The starting design is a 66-residue minibinder against the bacterial large ribosomal subunit protein uL18.

Target sequence: MARRNDSEAARRRRHVRVRKHVSGTDTRPRLCVFRSLNHIYAQVIDDGLGRTLAAASTLDAEIKASSKDKKKKEEAELVGTLVAKRAQDKGVNQVVFDRGGYKYHGRVRALADAARKAGLRF

Starting design: EPEGPEFQEIDVPYSPSYDLQEMIEIVKKDAKRILAAQGKLKHLRMIFIDKNGNVIRALEFEKPPQ

All structures and binding changes described here are computational predictions, not experimental observations.

The binder's first strand lies along the target's sheet, with E9 and D11 forming backbone hydrogen bonds to target Q43. Binder Q8, I10, V12, I34 and M46 cover an aromatic patch formed by target F34 and Y41, while binder V12, M23 and I26 surround target L59. From the binder's helix, D30 hydrogen-bonds to target S36 and Y41.

## Candidate 1: E3F, R33S, I34W

Loop residue E3 has no stable contact. On the helix, R33 rests against target S36 and L37, and I34 against target F34 and Y41. The variant is predicted to bind neither more strongly nor more weakly than the start, which is retained.

The binder shifts: W34 meets target F34 and Y102, F3 grazes target R30 and D47, and S33 disengages. Binder Q8, V12 and D30 also lose some packing, which may offset any benefit from the larger ring.

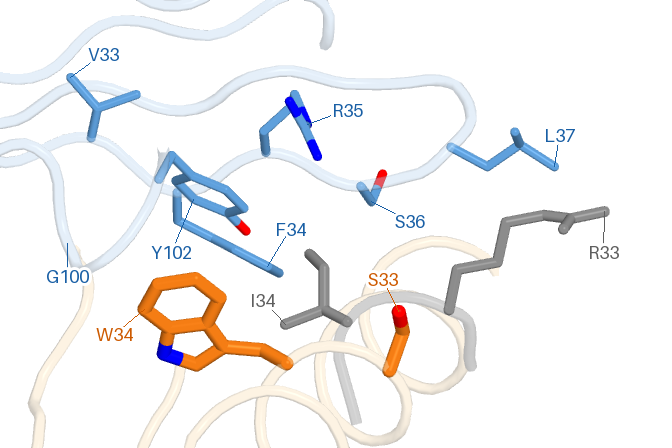
I34W and R33S near target F34, S36, L37 and Y102, with old side chains gray, new ones orange and target residues blue. Throughout, dashed lines are the polar contacts of just the one model drawn; the text goes by what most predictions agree on, which may be fewer bonds.

## Candidate 2: P13A

P13, in the first strand, sits against target A55 and D60. The predicted outcome of P13A is a loss of binding. No reliable bound arrangement emerges; proline's ring probably supplies packing and rigidity that alanine lacks.

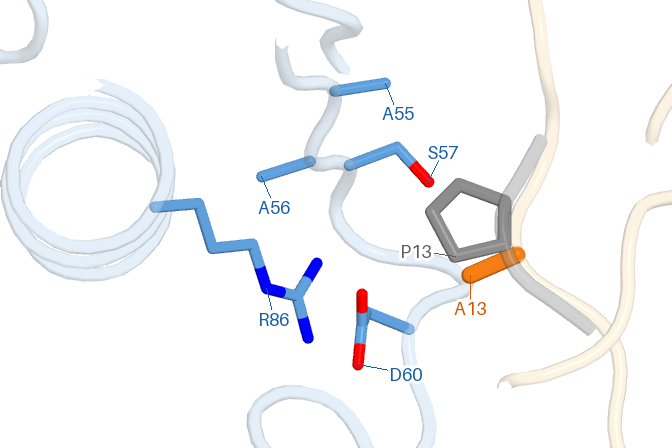
P13A, overlaid on the earlier pose, near target A55, A56 and D60.

## Candidate 3: E9N, D30N

E9 bonds through its backbone to target Q43, and D30 bonds to target S36 and Y41 beside H39. The model says these substitutions weaken the interface, and it cannot place the binder reliably. Neutral asparagine may accept the two hydroxyl hydrogen bonds less well than aspartate, although E9N could contribute.

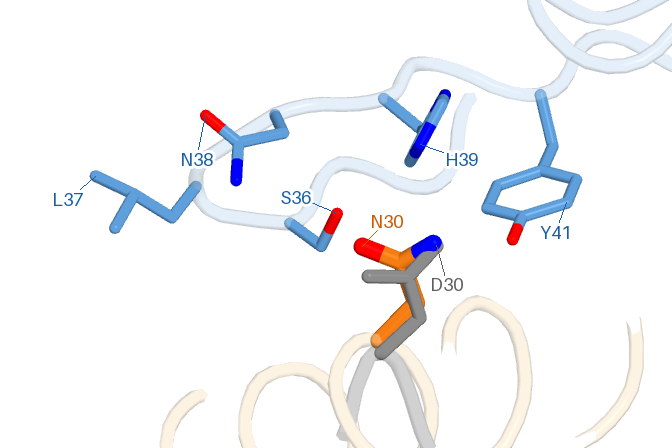
D30N, overlaid on the earlier pose, near target S36, H39 and Y41.

## Candidate 4: V12M, D30N

D30N now accompanies a substitution at strand residue V12, which lies against target Y41 and L59. The pair is computed to be unfavorable, with an uncertain placement. Suspicion again falls on the missing carboxylate, but the longer methionine may also crowd its site.

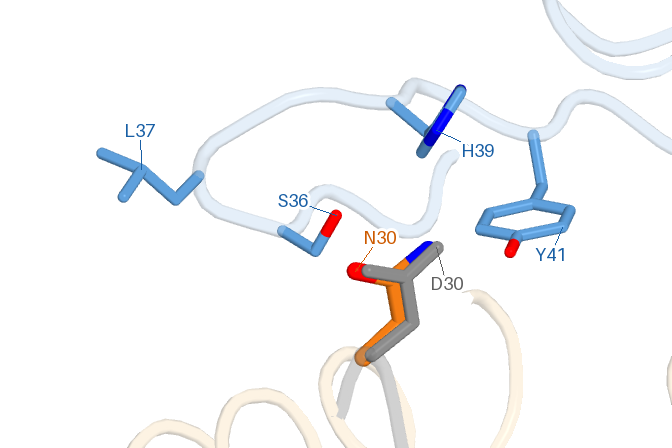
D30N from this candidate, overlaid on the earlier pose, beside target S36, H39 and Y41.

## Candidate 5: E1Q

E1, at the binder's amino terminus, has no lasting target contact. The E1Q variant is predicted to be the weaker binder and has no dependable pose. The contacts do not explain this result, and the start remains the best design so far.

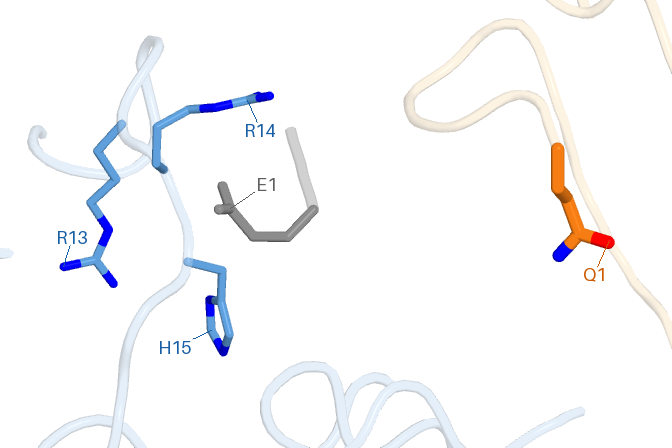
E1Q, overlaid on the earlier pose, with target R13, R14 and H15.

## Candidate 6: R33E

Helix residue R33 leans on target S36 and L37. The predicted outcome of R33E is a large gain in binding, and it is carried forward.

In a shifted pose, E33 still touches target S36 and adds a hydrogen bond to the backbone of target L37. A carboxylate can accept a bond from a backbone amide and may better suit a segment containing target R35. Serine, tried with other substitutions in candidate 1, offers neither that reach nor that charge.

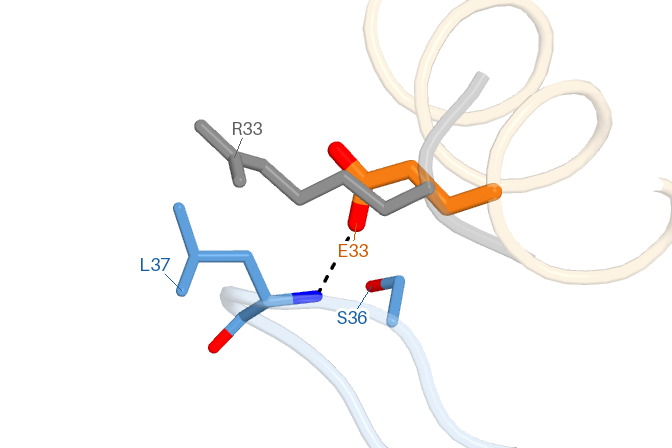
R33E beside target S36 and L37.

## Candidate 7: E6T, F7D

Loop residue E6 forms a salt bridge with target R19, and strand residue F7 touches target V16. The model says the pair leaves binding about the same, and it is not kept. Both contacts disappear, as does that of binder Y18 with target K64, suggesting that these peripheral interactions contribute little.

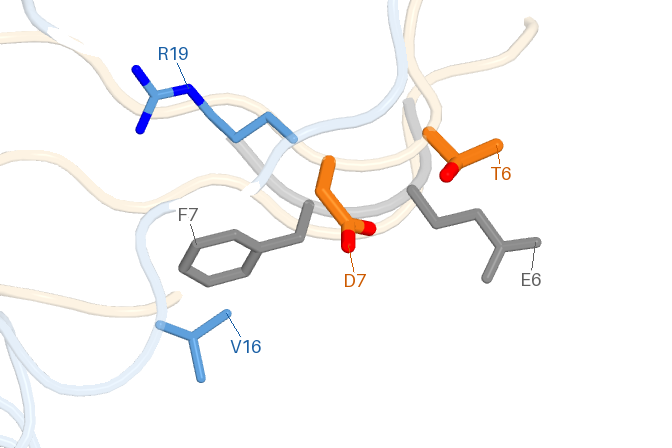
E6T and F7D with target V16 and R19.

## Candidate 8: E6R, Q38L

E6 pairs with target R19, while Q38, in the loop after the helix, bonds to the backbone of target G100. The combination is computed to be favorable, and both substitutions are carried forward.

The binder repositions, leaving R6 without a steady partner and L38 against target F34. Extra nonpolar coverage of that ring is a plausible cause, though this comparison does not separate the substitutions.

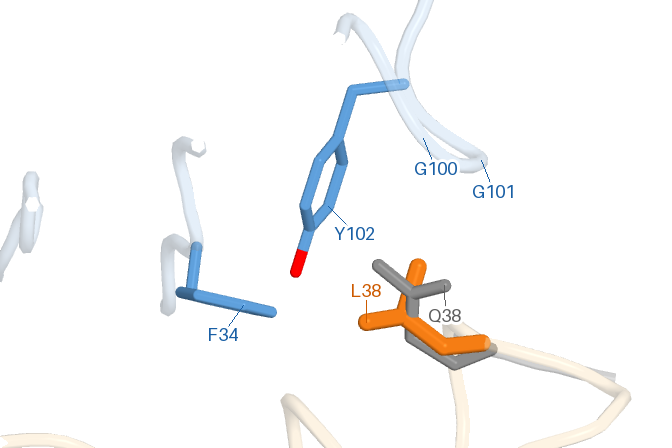
Q38L among target F34, G100, G101 and Y102.

## Candidate 9: I10G, I26K, E60Y

Strand residue I10 covers target F34 and Y41, helix residue I26 meets target H39 and L59, and third-strand E60 has no regular contact. The variant is predicted to be a far weaker binder, with no reliable placement. Glycine probably leaves a cavity and loosens the strand, while lysine brings charge to a largely nonpolar site. Their individual shares are unknown.

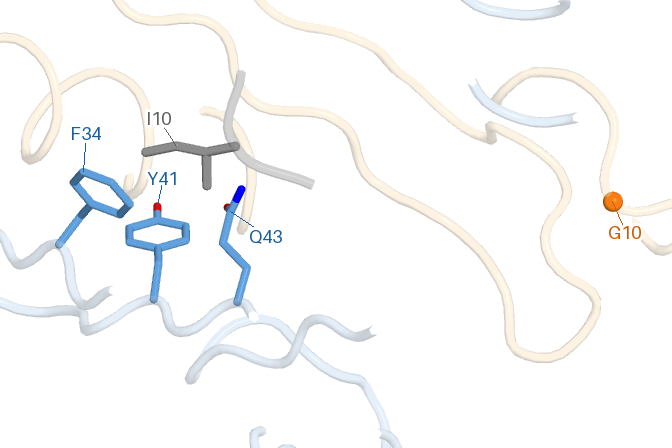
I10G, overlaid on the earlier pose, with target F34, Y41 and Q43.

## Candidate 10: Q8I, Y18Q

Q8 lies on target F34. Loop residue Y18 bonds to the backbone of target L59, D60 and A61 and also touches target K64. The predicted outcome is a gain in binding, making this the best design so far.

I8 stays on target F34, and the smaller Q18 keeps the bond to target L59 and packing with A61. Binder E33 loses its packing with target L37. These reduced contacts do not account for the gain.

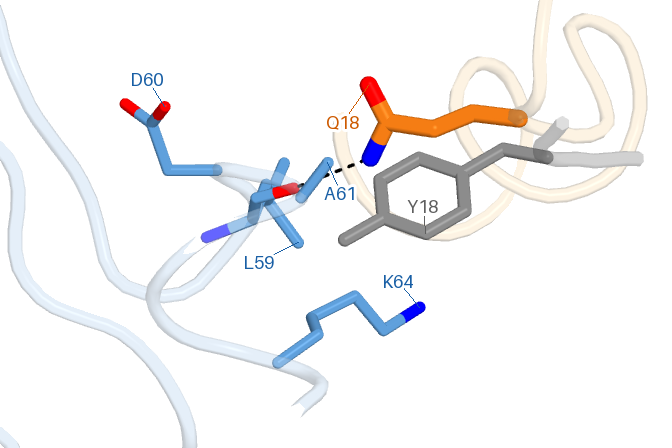
Y18Q beside target L59, D60, A61 and K64.

## Candidate 11: R6E, I8Q

R6 has no steady partner and I8 touches target F34. The model says restoring both starting residues leaves the interface intact, and the variant is not adopted. E6 makes no stable contact and Q8 still meets target F34, pointing to Q38L and Y18Q as the likelier sources of the preceding gains.

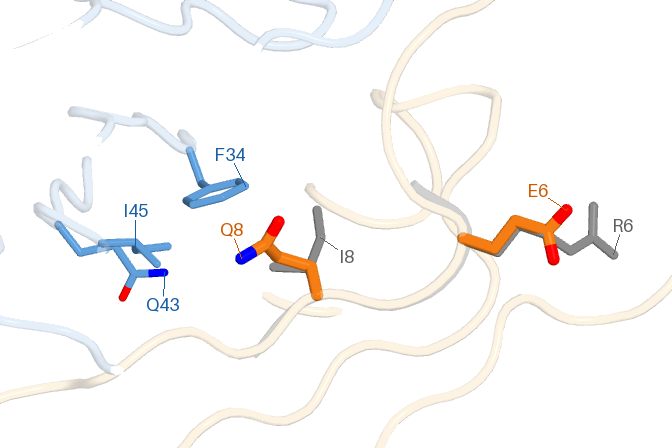
I8Q and R6E with target F34, Q43 and I45.

## Candidate 12: I8Q

Here I8, on target F34, changes alone. The substitution has essentially no computed effect, so I8 stays. Q8 keeps the contact in a shifted pose, where binder A37 reaches target Y102 and binder L38 leaves target G101 and Y102. This supports crediting Y18Q in candidate 10.

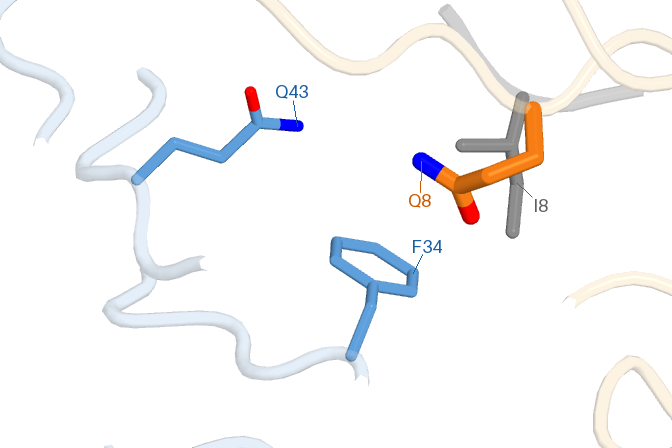
I8Q near target F34 and Q43, with the old binder overlaid on the new pose.

## Candidate 13: E22Q

Helix residue E22 makes no persistent target contact. The E22Q variant is predicted to be neither stronger nor weaker and is set aside. Q22 is equally unengaged, so this charge appears unimportant.

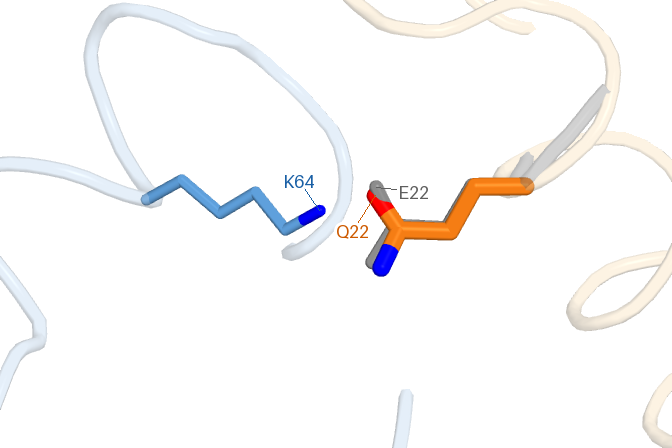
E22Q with target K64, the old binder overlaid on the new pose.

## Candidate 14: R6E, E9V

R6 lacks a stable contact, and E9 bonds to target Q43. The predicted outcome is no real change in binding, and neither substitution is kept. E6 finds no partner, while V9 preserves the bond, presumably because a backbone interaction does not require glutamate's side chain.

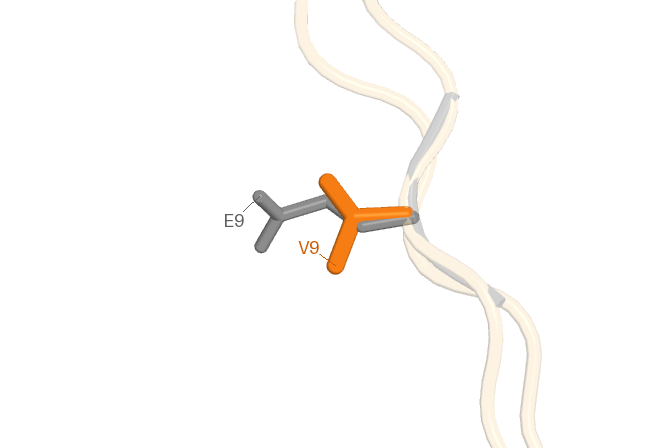
E9V, with no target residue close enough to be drawn.

## Candidate 15: E3Q, I8Q, E9V

E3 is unengaged, I8 touches target F34, and E9 bonds to target Q43. The model says the substitutions leave binding much as it is, so the best design so far stands.

Q3 remains free, and Q8 and V9 preserve the strand's contacts. Binder L38 loses target G101 and Y102, perhaps balanced by new packing of binder E33 on target L37 and binder A37 on target Y102.

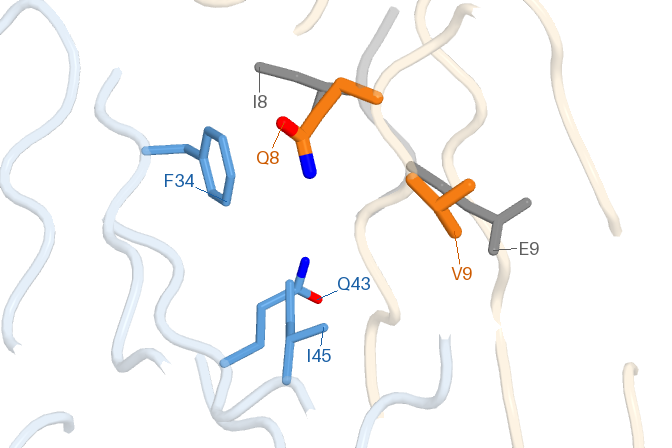
I8Q and E9V with target F34, Q43 and I45.

## Candidate 16: E9V, M23A, D30S

E9 bonds to target Q43; on the helix, M23 covers target L59 and D30 bonds to target S36 and Y41. The combination is computed to be strongly unfavorable, and no trustworthy pose results. Since E9V is tolerated elsewhere, the helix substitutions are the likelier cause: alanine removes nonpolar bulk, and serine is uncharged and probably too short to bridge both hydroxyls.

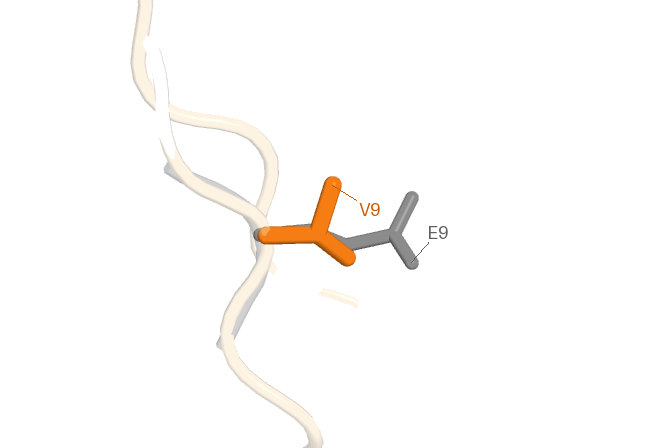
E9V, overlaid on the earlier pose, with no target residue near enough to show.

## Candidate 17: E3Q, I8Q, I47R

I8 rests on target F34, while E3 and second-strand I47 have no steady contacts. The variant is predicted to be the stronger binder, and all three substitutions are kept.

Q3 only brushes target Q43 and I45, Q8 stays on target F34, and R47 has no stable partner. E3Q and I8Q bring no gain in candidate 15, which hints at I47R, but the contacts offer no clear explanation.

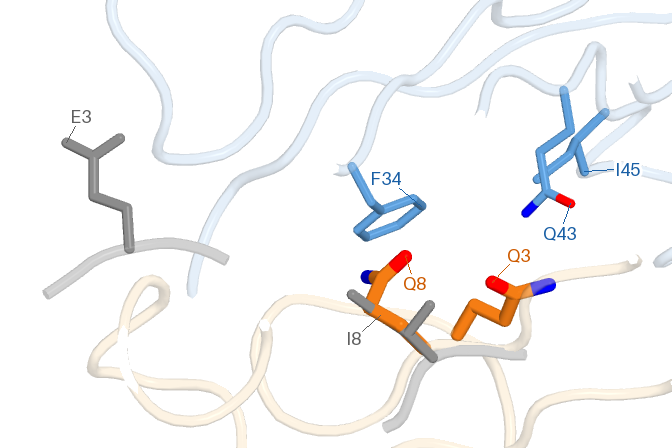
I8Q and E3Q near target F34, Q43 and I45.

## Final design and target preferences

Candidate 17 is the best overall and is predicted to bind far better than the start. It carries E3Q, E6R, Y18Q, R33E, Q38L and I47R.

Final sequence: EPQGPRFQEIDVPYSPSQDLQEMIEIVKKDAKEILAALGKLKHLRMRFIDKNGNVIRALEFEKPPQ

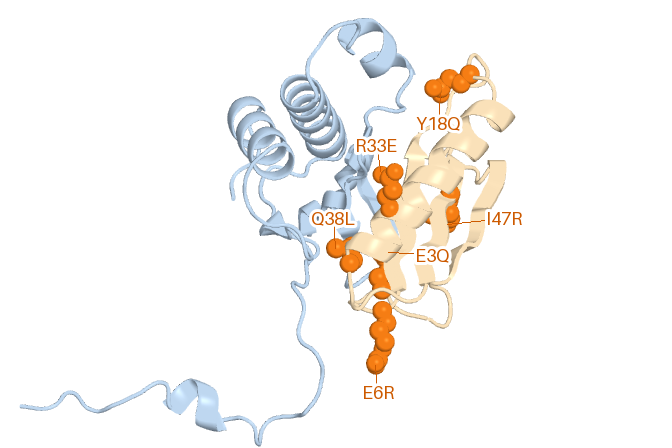
The final complex, with the target pale blue, the binder pale orange and side chains that differ from the start as orange spheres.

The predictions favor a binder strand that pairs with target Q43 through the backbone at positions 9 and 11, with proline at 13. They favor nonpolar side chains at binder positions 10, 34, 38 and 46 over the target's F34 and Y41 patch, and at 12, 23 and 26 around target L59, although this rests on modelled contacts and combined substitutions. Carboxylates at binder positions 30 and 33 suit the target's S36 and Y41 hydroxyls and L37 backbone, and glutamine is preferred to tyrosine at binder position 18.

Binder positions 6, 7, 8 and 22 appear tolerant, and position 9 accepts valine. The predictions disfavor P13A and, for unclear reasons, E1Q, along with combinations that remove the D30 carboxylate or put small or charged residues into the nonpolar center of the interface.